# Exploring a minibinder's interface with a DNA repair methyltransferase

The starting design is a helical minibinder of 78 residues, modelled against methylated-DNA–protein-cysteine methyltransferase from Actinomycetes. Every structure and binding outcome here is computed, and none has been measured.

Target sequence: MTLFTTTDSPLGELLLVGEESTTTADGIALASLSLPGQKGGAQVQDGWRRDDQAFAGLAARLGEYFAGGLTTFDLEVTGRGTDFQRRVWAALDAIPYGTTTTYSRIAEQAGSPAAVRAVGAAIGANPLLVVRPCHRVIGANGSLTGYAGGLPAKRHLLALEGAIQAA

Starting binder sequence: SEKEYKEHMEAVADAFTGENINEEQLKEFIEFIEKYGNLPFEEFKKELGKRYPNAVSRFSDEFLEEMLEEIREQMKER

Structure prediction before any mutation:
Amino acid sequence: MTLFTTTDSPLGELLLVGEESTTTADGIALASLSLPGQKGGAQVQDGWRRDDQAFAGLAARLGEYFAGGLTTFDLEVTGRGTDFQRRVWAALDAIPYGTTTTYSRIAEQAGSPAAVRAVGAAIGANPLLVVRPCHRVIGANGSLTGYAGGLPAKRHLLALEGAIQAA
Amino acid sequence: SEKEYKEHMEAVADAFTGENINEEQLKEFIEFIEKYGNLPFEEFKKELGKRYPNAVSRFSDEFLEEMLEEIREQMKER
Repeated sequence: MTLFTTTDSPLGELLLVGEESTTTADGIALASLSLPGQKGGAQVQDGWRRDDQAFAGLAARLGEYFAGGLTTFDLEVTGRGTDFQRRVWAALDAIPYGTTTTYSRIAEQAGSPAAVRAVGAAIGANPLLVVRPCHRVIGANGSLTGYAGGLPAKRHLLALEGAIQAA
Repeated sequence: SEKEYKEHMEAVADAFTGENINEEQLKEFIEFIEKYGNLPFEEFKKELGKRYPNAVSRFSDEFLEEMLEEIREQMKER
């Protein structure tokens, strides 16, 4: 059963989509987190059920994160994605709060050091914005380059985390 | 270097298809790249659109050109 909720944030209304799970305390494995207007973001479909209570713990942690009081989410997520995507996404999950890394570094960690553009595509396909830190990957020259949720959102997240100077 | 080439092409195939591909599909993708990868970009894009239409619809021309440049570098270093 696919469940969803929405929750407010400084980046707009977030859409949280999950699947029922017997291995989590909340009974939910997160499948996607998307921003309003996100390219390739999830769209609520027929057969999905809104269940605000199932996501209440995650929504509370998102609130703490945006208030600057939380540095890790400790989430269970669905195991979806291609084998290559999952290697890249695992490398993203390892980037510490308040830091940045480069696309080349992620490519090395994912085992495909020459395939930097393909790694960038996998990073852009991350279904879990905010909680999987694809926003922490920047160009070698410090350029933010891109973000599925838009560069203003990426800048907001990096500044919130202290990884760049606030505007 | 043949191993590195195959690893790079697997990553590119993933980007272009968005799917897990098996060994036969990877071989077909590598054959496509070797046949068309040295064409001028507009000709490459035309052939890419016939065989891998999602790549053309998902990515800008600038991104595809950058990807093709990386592919060509790996073809030279093979």

The binder's helix 1 and the following loop lie against the target's Thr82, Asp83 and Phe84, with helix 1 also reaching Ala114, Ala115 and Ala118. Binder helix 5 runs past the target's Arg117. In each round, a script mutates the binder, and the variant is compared with the baseline, the best design so far.

## Helices 1 and 5

Q: The binder's Ala11 rests against the target's Phe84. Its Glu66 and Glu70 form salt bridges with target Arg117, while Met67 touches Arg117 and Ala118. Is A11Y+E66Q+M67R+E70K worth pursuing for binding?

A: No, it is predicted to bind far worse, and no reliable pose emerges. Removing both acids and placing positive charges beside an arginine probably turns attraction into repulsion, although the bulky tyrosine may contribute.

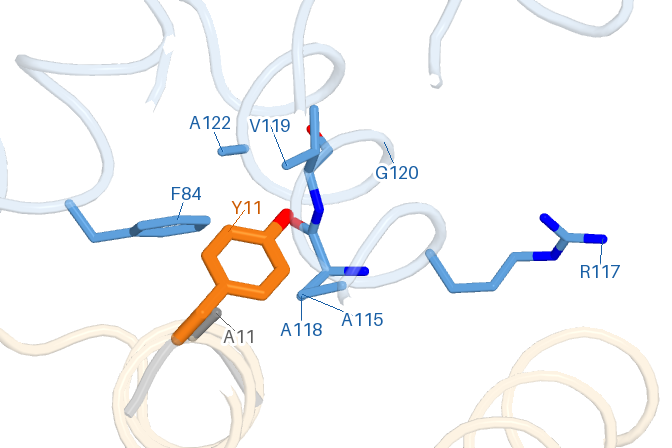
A11Y overlaid on the baseline pose near Phe84, Ala115 and Ala118, with the old side chain gray, the new one orange and target residues blue. The close-ups each come from a single predicted structure, whose polar contacts are dashed; the text counts only contacts that most of the models share.

Q: Binder Ala11, Ala15 and Glu66 meet target Phe84, Ala118 and Arg117, respectively, while binder Arg58 has no consistent partner. Would A11L+A15K+R58A+E66S bind less well than the baseline?

A: Yes, much less well in the prediction, with no dependable placement. Longer side chains may not fit where the alanines sit, and serine cannot replace a salt bridge. The effects cannot be separated.

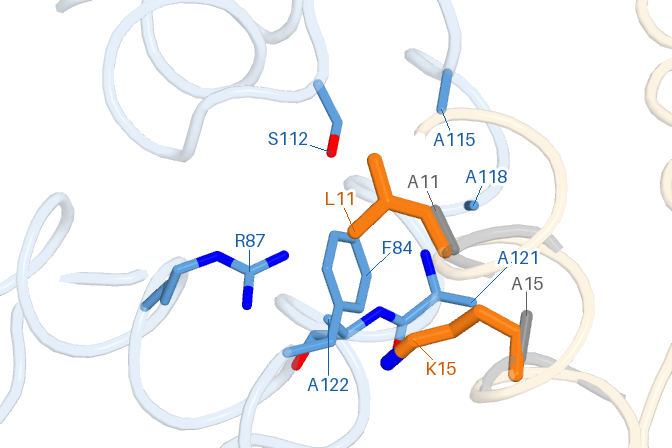
A11L and A15K overlaid on the baseline pose near Phe84, Ala115 and Ala118.

Q: Binder Glu66 and Glu70 pair with target Arg117, Gln74 touches target Ala114, and Arg58 makes no lasting contact. Is predicted binding better after R58H+E66W+E70K+Q74K, or not?

A: Not better, but far worse, and the pose is uncertain. Both salt bridges are again removed, and the new lysines plausibly make helix 5 too positive for this surface.

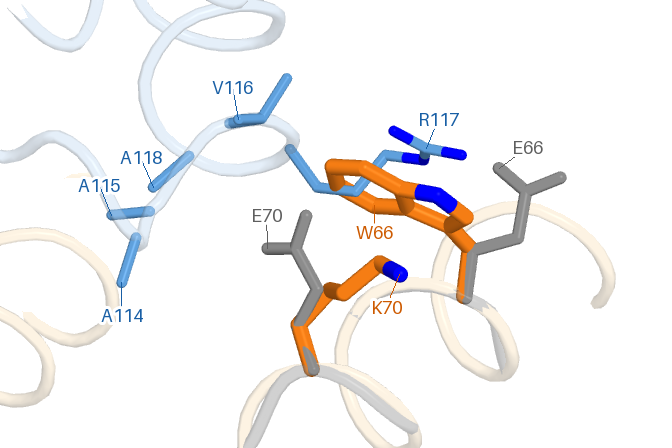
E70K and E66W overlaid on the baseline pose beside Ala114, Val116 and Arg117.

Q: Binder Glu7 grazes target Gly111 and Ser112, and Gly18 grazes Thr82. Phe63 leans against target Arg117, whose side chain and backbone both engage Glu70. What's the binding verdict on E7N+G18S+F63I+E70W?

A: Unfavorable: far weaker predicted binding, without a trustworthy pose. Tryptophan cannot reproduce Glu70's charge pairing, making it a likely cause, though it is not tested alone.

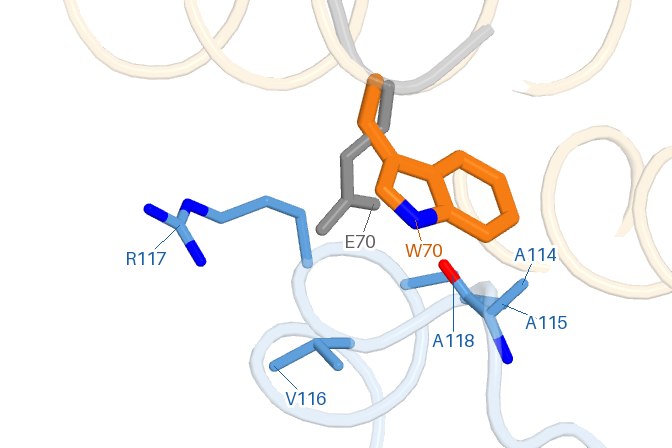
E70W overlaid on the baseline pose beside Val116, Arg117 and Ala118.

## The rim and the nonpolar contacts

Q: Binder Glu19, in the loop after helix 1, only brushes target Thr82. Should E19K be considered a downgrade from the baseline?

A: No, it is a predicted upgrade, and E19K becomes the baseline. Lys19 brushes Thr82 just as lightly, so direct contacts do not explain the gain. Removing a negative charge near the target's Asp83 might help.

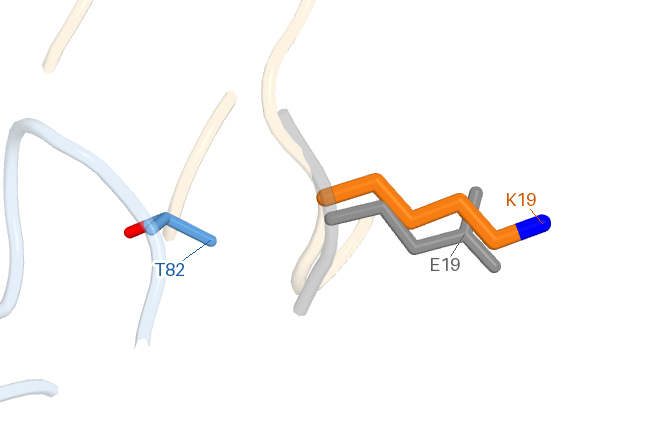
E19K beside the target's Thr82.

Q: Binder Glu7 skims target Gly111 and Ser112, His8 covers Ala114 and Ala115, Phe59 meets Ala121, and Phe63 meets Arg117. If the binder carried E7D+H8F+F59L+F63L, would its binding get stronger?

A: Yes, it is predicted to strengthen, and all four mutations join E19K in the baseline. Asp7 and Phe8 keep the same neighbors. Leu59 largely withdraws from Ala121, while Leu63 reaches both Ala121 and Arg117. Binder Glu70 loses a hydrogen bond to the target's Val116 backbone. Phenylalanine may suit the nonpolar alanine patch better than histidine, but no mutation can be credited individually.

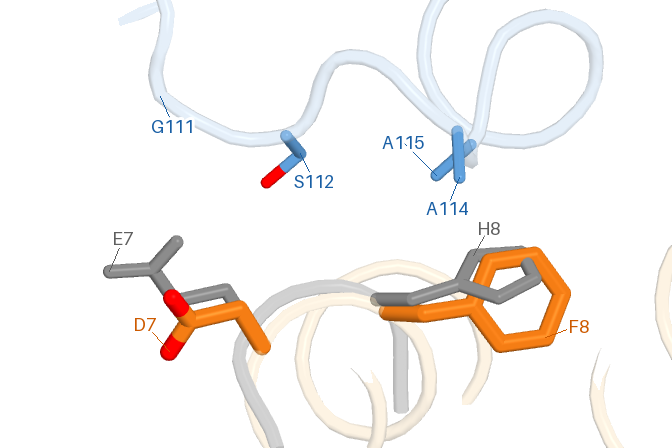
H8F and E7D near Gly111, Ser112, Ala114 and Ala115.

## The surface around Arg117

Q: Binder Asp7 lies lightly against target Gly111 and Ser112. Leu63, Glu66 and Glu70 surround target Arg117, with Leu63 also touching Ala121. Is D7A+L63K+E66F+E70I worth pursuing for binding?

A: No, computed binding is far worse, and no convincing complex forms. Nonpolar replacements cannot balance the arginine's charge, and Lys63 probably adds repulsion.

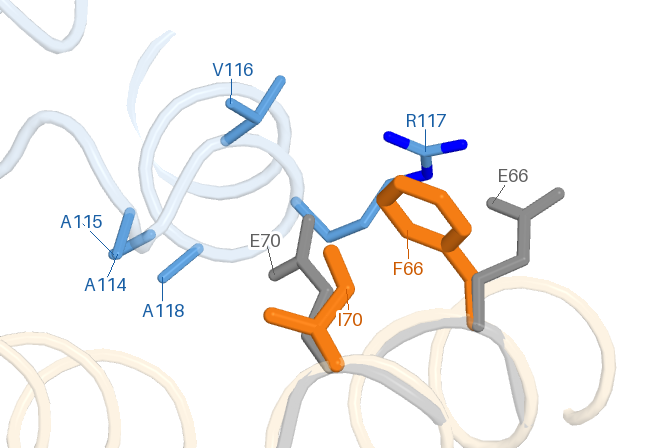
E70I and E66F overlaid on the baseline pose around Val116, Arg117 and Ala118.

Q: Binder Glu70 packs against target Arg117, forms a salt bridge with it and hydrogen-bonds to its backbone. Would E70K alone bind less well than the baseline?

A: Yes, the model has it binding far less well. Lys70 merely grazes target Ala114, and binder Met67 also loses contact with Arg117. Lysine repels arginine and cannot accept a backbone hydrogen bond, which probably explains why this single mutation is so costly.

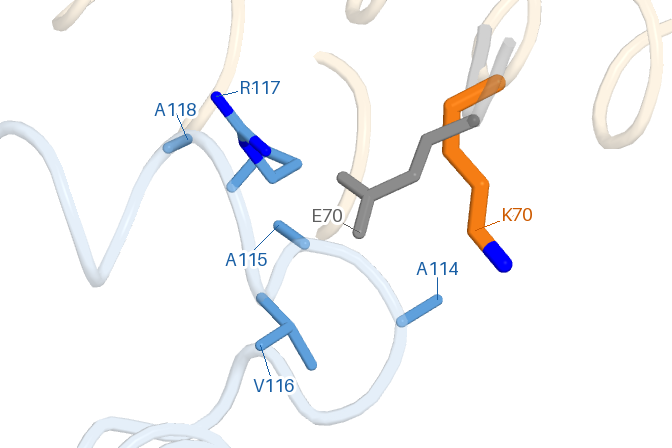
E70K near Ala114, Val116 and Arg117.

## The Thr82–Phe84 patch and its surroundings

Q: Binder Phe8 covers target Ala114 and Ala115, Ala11 meets Phe84, Ala15 meets Ala118, and Gly18 skims Thr82. Is predicted binding better after F8Y+A11K+A15L+G18D, or not?

A: No, it is far worse, despite added contacts. Tyr8 keeps both alanines, Leu15 adds Ala121, and Asp18 hydrogen-bonds to target Gln85. Lys11 touches Phe84, Ser112 and Ala115, but brings its positive charge near target Arg87. Meanwhile, Arg117 loses its packing with Leu63 and its salt bridge with Glu70. Larger side chains on helix 1 may shift the binder enough to disturb helix 5.

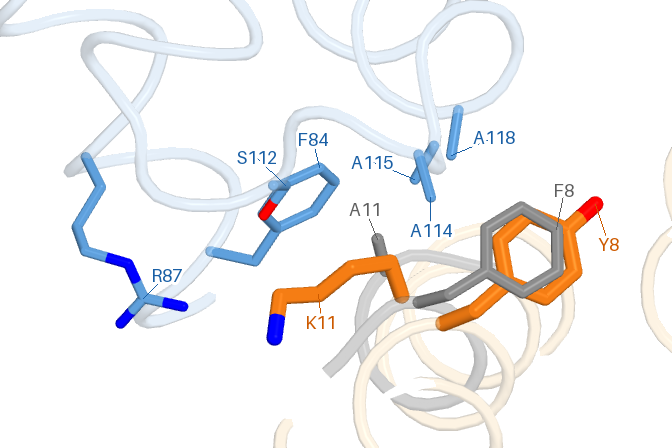
A11K and F8Y near Phe84, Arg87, Ala114 and Ala115.

Q: Binder Asp14 hydrogen-bonds to target Thr82 and nestles against Thr82 and Phe84. What's the binding verdict on D14K?

A: Unfavorable: much weaker predicted binding, with no reliable pose. A short hydrogen-bond acceptor gives way to a long, positive donor, which probably cannot make the same bond.

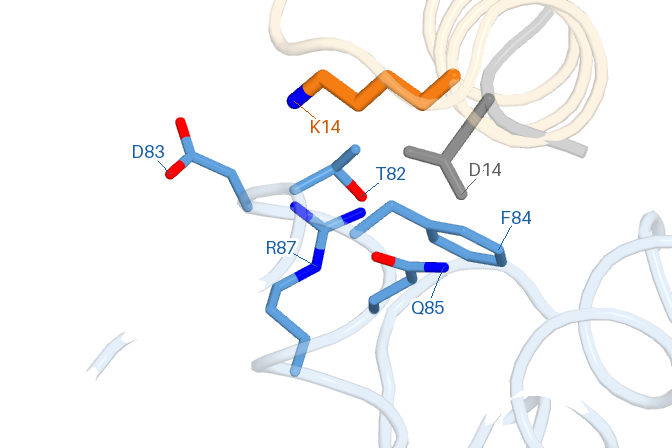
D14K near Thr82, Phe84, Gln85 and Arg87.

Q: Binder Asp14 bonds to target Thr82, Lys19 brushes it, and Glu66 and Glu70 pair with Arg117. Should D14Y+K19D+E66A+E70L be considered a downgrade?

A: Yes, a large predicted downgrade, and the binder's placement is unresolved. Disrupting polar contacts on both helices is a likely explanation. The effect of returning an acid to position 19 cannot be picked out.

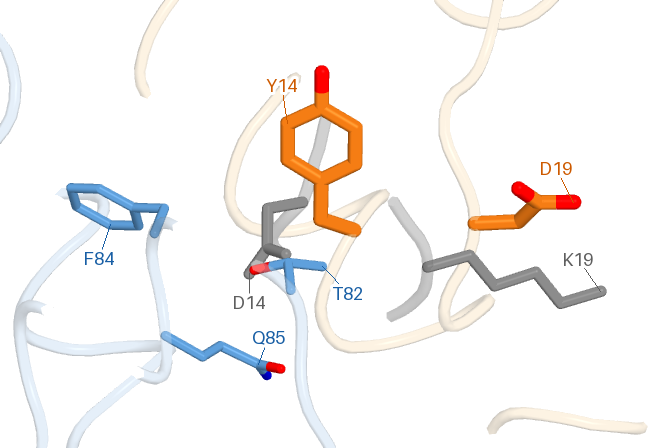
D14Y and K19D near Thr82, Phe84 and Gln85.

Q: Binder Ala11 touches target Phe84, while Asn20 touches Thr82 and hydrogen-bonds to the Asp83 backbone. Leu59 skims Ala121, and Leu63 meets Ala121 and Arg117. Would A11V+N20Y+L59F+L63V strengthen binding?

A: No, binding is expected to weaken sharply, and no firm pose appears. Tyrosine is unlikely to preserve Asn20's hydrogen bond, and branched valine suits helices poorly. Either could contribute.

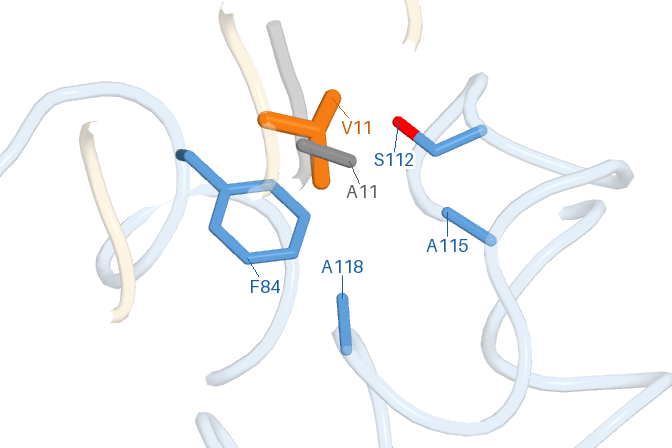
A11V near Phe84, Ser112, Ala115 and Ala118.

Q: Binder Asp14 bonds to target Thr82, while Glu66, Met67 and Glu70 gather around Arg117. Is D14E+E66D+M67Q+E70T worth pursuing for binding?

A: No, predicted binding is far worse, with an uncertain pose. Positions 14 and 66 keep their charge but change their reach, which may matter. However, losing Glu70's charge or Met67's nonpolar packing could also explain the result.

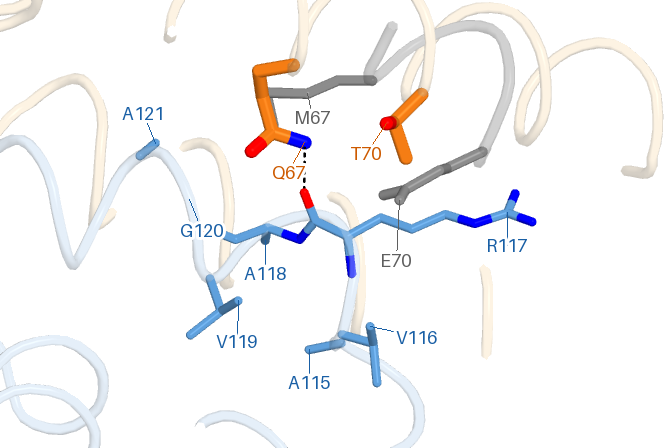
E70T and M67Q near Arg117, Ala118 and Ala121.

Q: Binder Ala11, Asp14 and Gly18 face the target's Thr82–Phe84 patch, and Leu63 rests against Arg117 and Ala121. Would A11M+D14M+G18L+L63E bind less well than the baseline?

A: Yes, far less well by prediction, and no dependable pose is found. Methionine cannot supply Asp14's hydrogen bond, and the added bulk may crowd the patch. Any benefit from another acid near Arg117 is hidden.

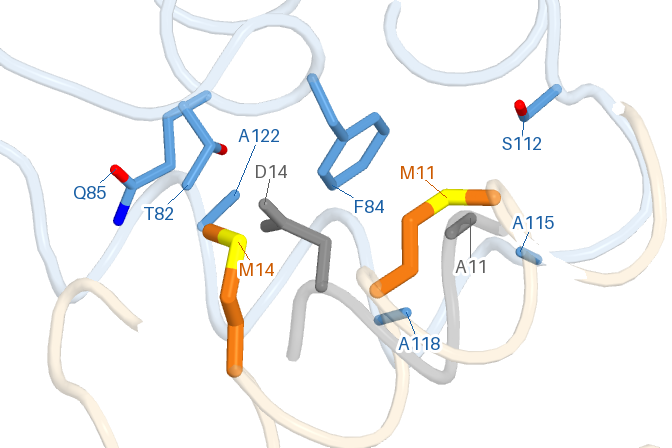
A11M and D14M near Thr82, Phe84 and Ala118.

## Individual positions across the interface

Q: Binder Phe8 lies over target Ala114 and Ala115. Is predicted binding better after F8Y alone, or not?

A: Not better; it is about the same, so Phe8 stays. Tyr8 covers the same alanines, and binder Glu70 regains its hydrogen bond to the Val116 backbone without an evident benefit. Either ring seems adequate, suggesting that round 9's loss comes from its other mutations.

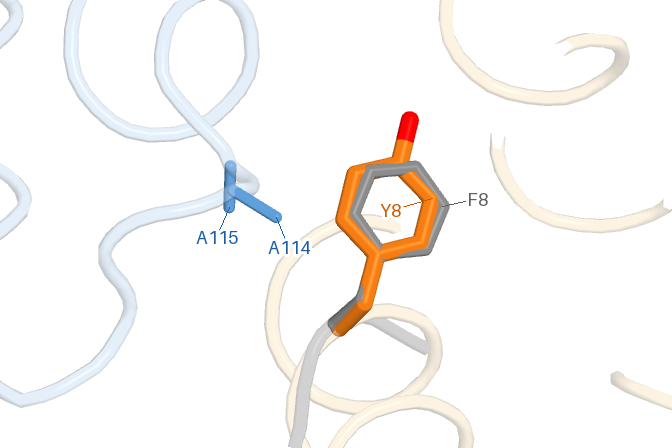
F8Y beside Ala114 and Ala115.

Q: Binder Asp14 touches target Phe84 and hydrogen-bonds to Thr82. What's the binding verdict on D14G?

A: Unfavorable: far weaker computed binding. Gly14 keeps no consistent contact with the target. Since glycine adds neither bulk nor positive charge, both this result and D14K point to the loss of aspartate's own interactions. Glycine may also loosen the helix.

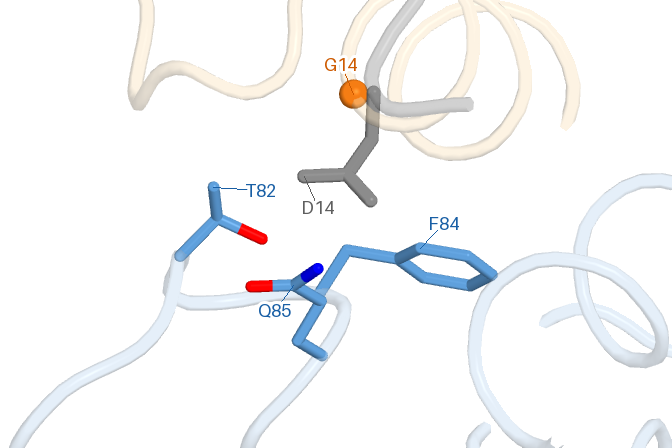
D14G near Thr82, Phe84 and Gln85.

Q: Binder Lys19 makes only glancing contact with target Thr82. Should K19Q be considered a downgrade?

A: No, it is essentially a lateral move in the prediction, and Lys19 stays. Gln19 makes the same glancing contact. A neutral residue serves about as well, so round 5's gain probably reflects removing glutamate more than adding a positive charge.

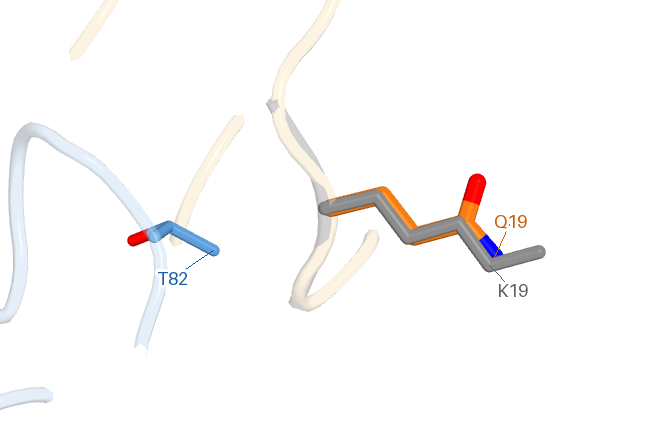
K19Q beside Thr82.

Q: Binder Glu66 lies along target Arg117 and forms a salt bridge with it. If the binder carried only E66W, would its binding get stronger?

A: No, it is predicted to weaken greatly, leaving no credible pose even with Glu70 retained. Tryptophan can stack against arginine, but here it apparently cannot replace the salt bridge. Its bulk may also interfere.

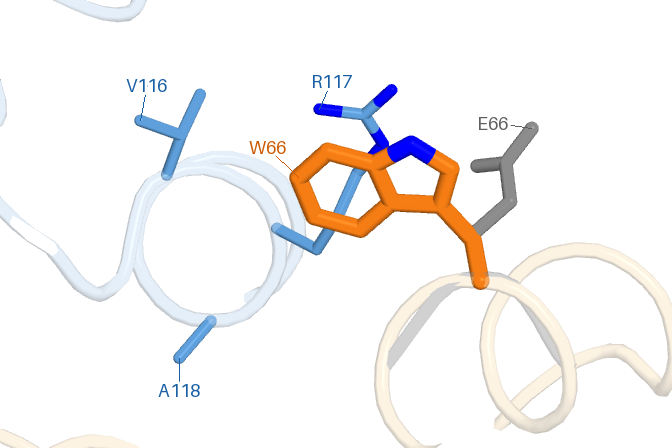
E66W overlaid on the baseline pose beside Val116, Arg117 and Ala118.

## What this target wants from a binder

The best design comes from round 6 and carries E7D+H8F+E19K+F59L+F63L. It is predicted to bind far better than the starting design, with a confidently modelled interface.

Final binder sequence: SEKEYKDFMEAVADAFTGKNINEEQLKEFIEFIEKYGNLPFEEFKKELGKRYPNAVSRLSDELLEEMLEEIREQMKER

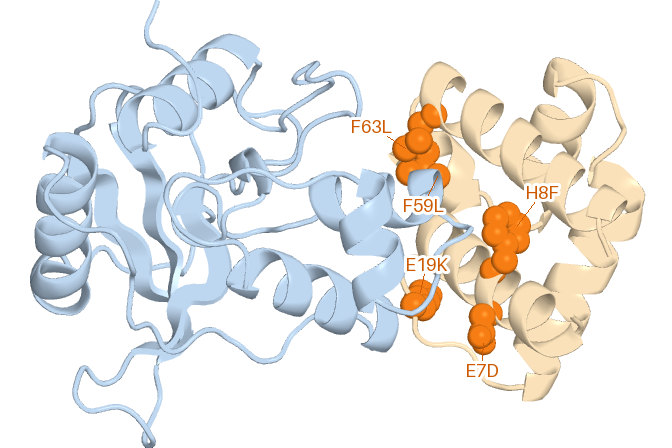
The final complex, with the target pale blue, the binder pale orange and side chains that differ from the start as orange spheres.

The predictions favor two polar anchors. Binder Glu66 and Glu70 pair with target Arg117, while binder Asp14 hydrogen-bonds to target Thr82 and sits against Phe84. Each of these acids has a single substitution that sharply weakens predicted binding. Binder Asn20 adds a bond to the Asp83 backbone, though its importance is not isolated.

Around these anchors, the favored design uses nonpolar packing. An aromatic ring at binder position 8, phenylalanine or tyrosine, covers target Ala114 and Ala115. Binder Leu63 and Met67 lie against Arg117 and reach Ala121 and Ala118, respectively. Small alanines at binder positions 11 and 15 face Phe84 and Ala118.

The predictions argue against removing the anchoring acids, putting lysine at position 14 or 70, or keeping glutamate at position 19, where lysine or glutamine does better. Enlarging Ala11 or Ala15 also looks risky, although that evidence comes only from combined mutations.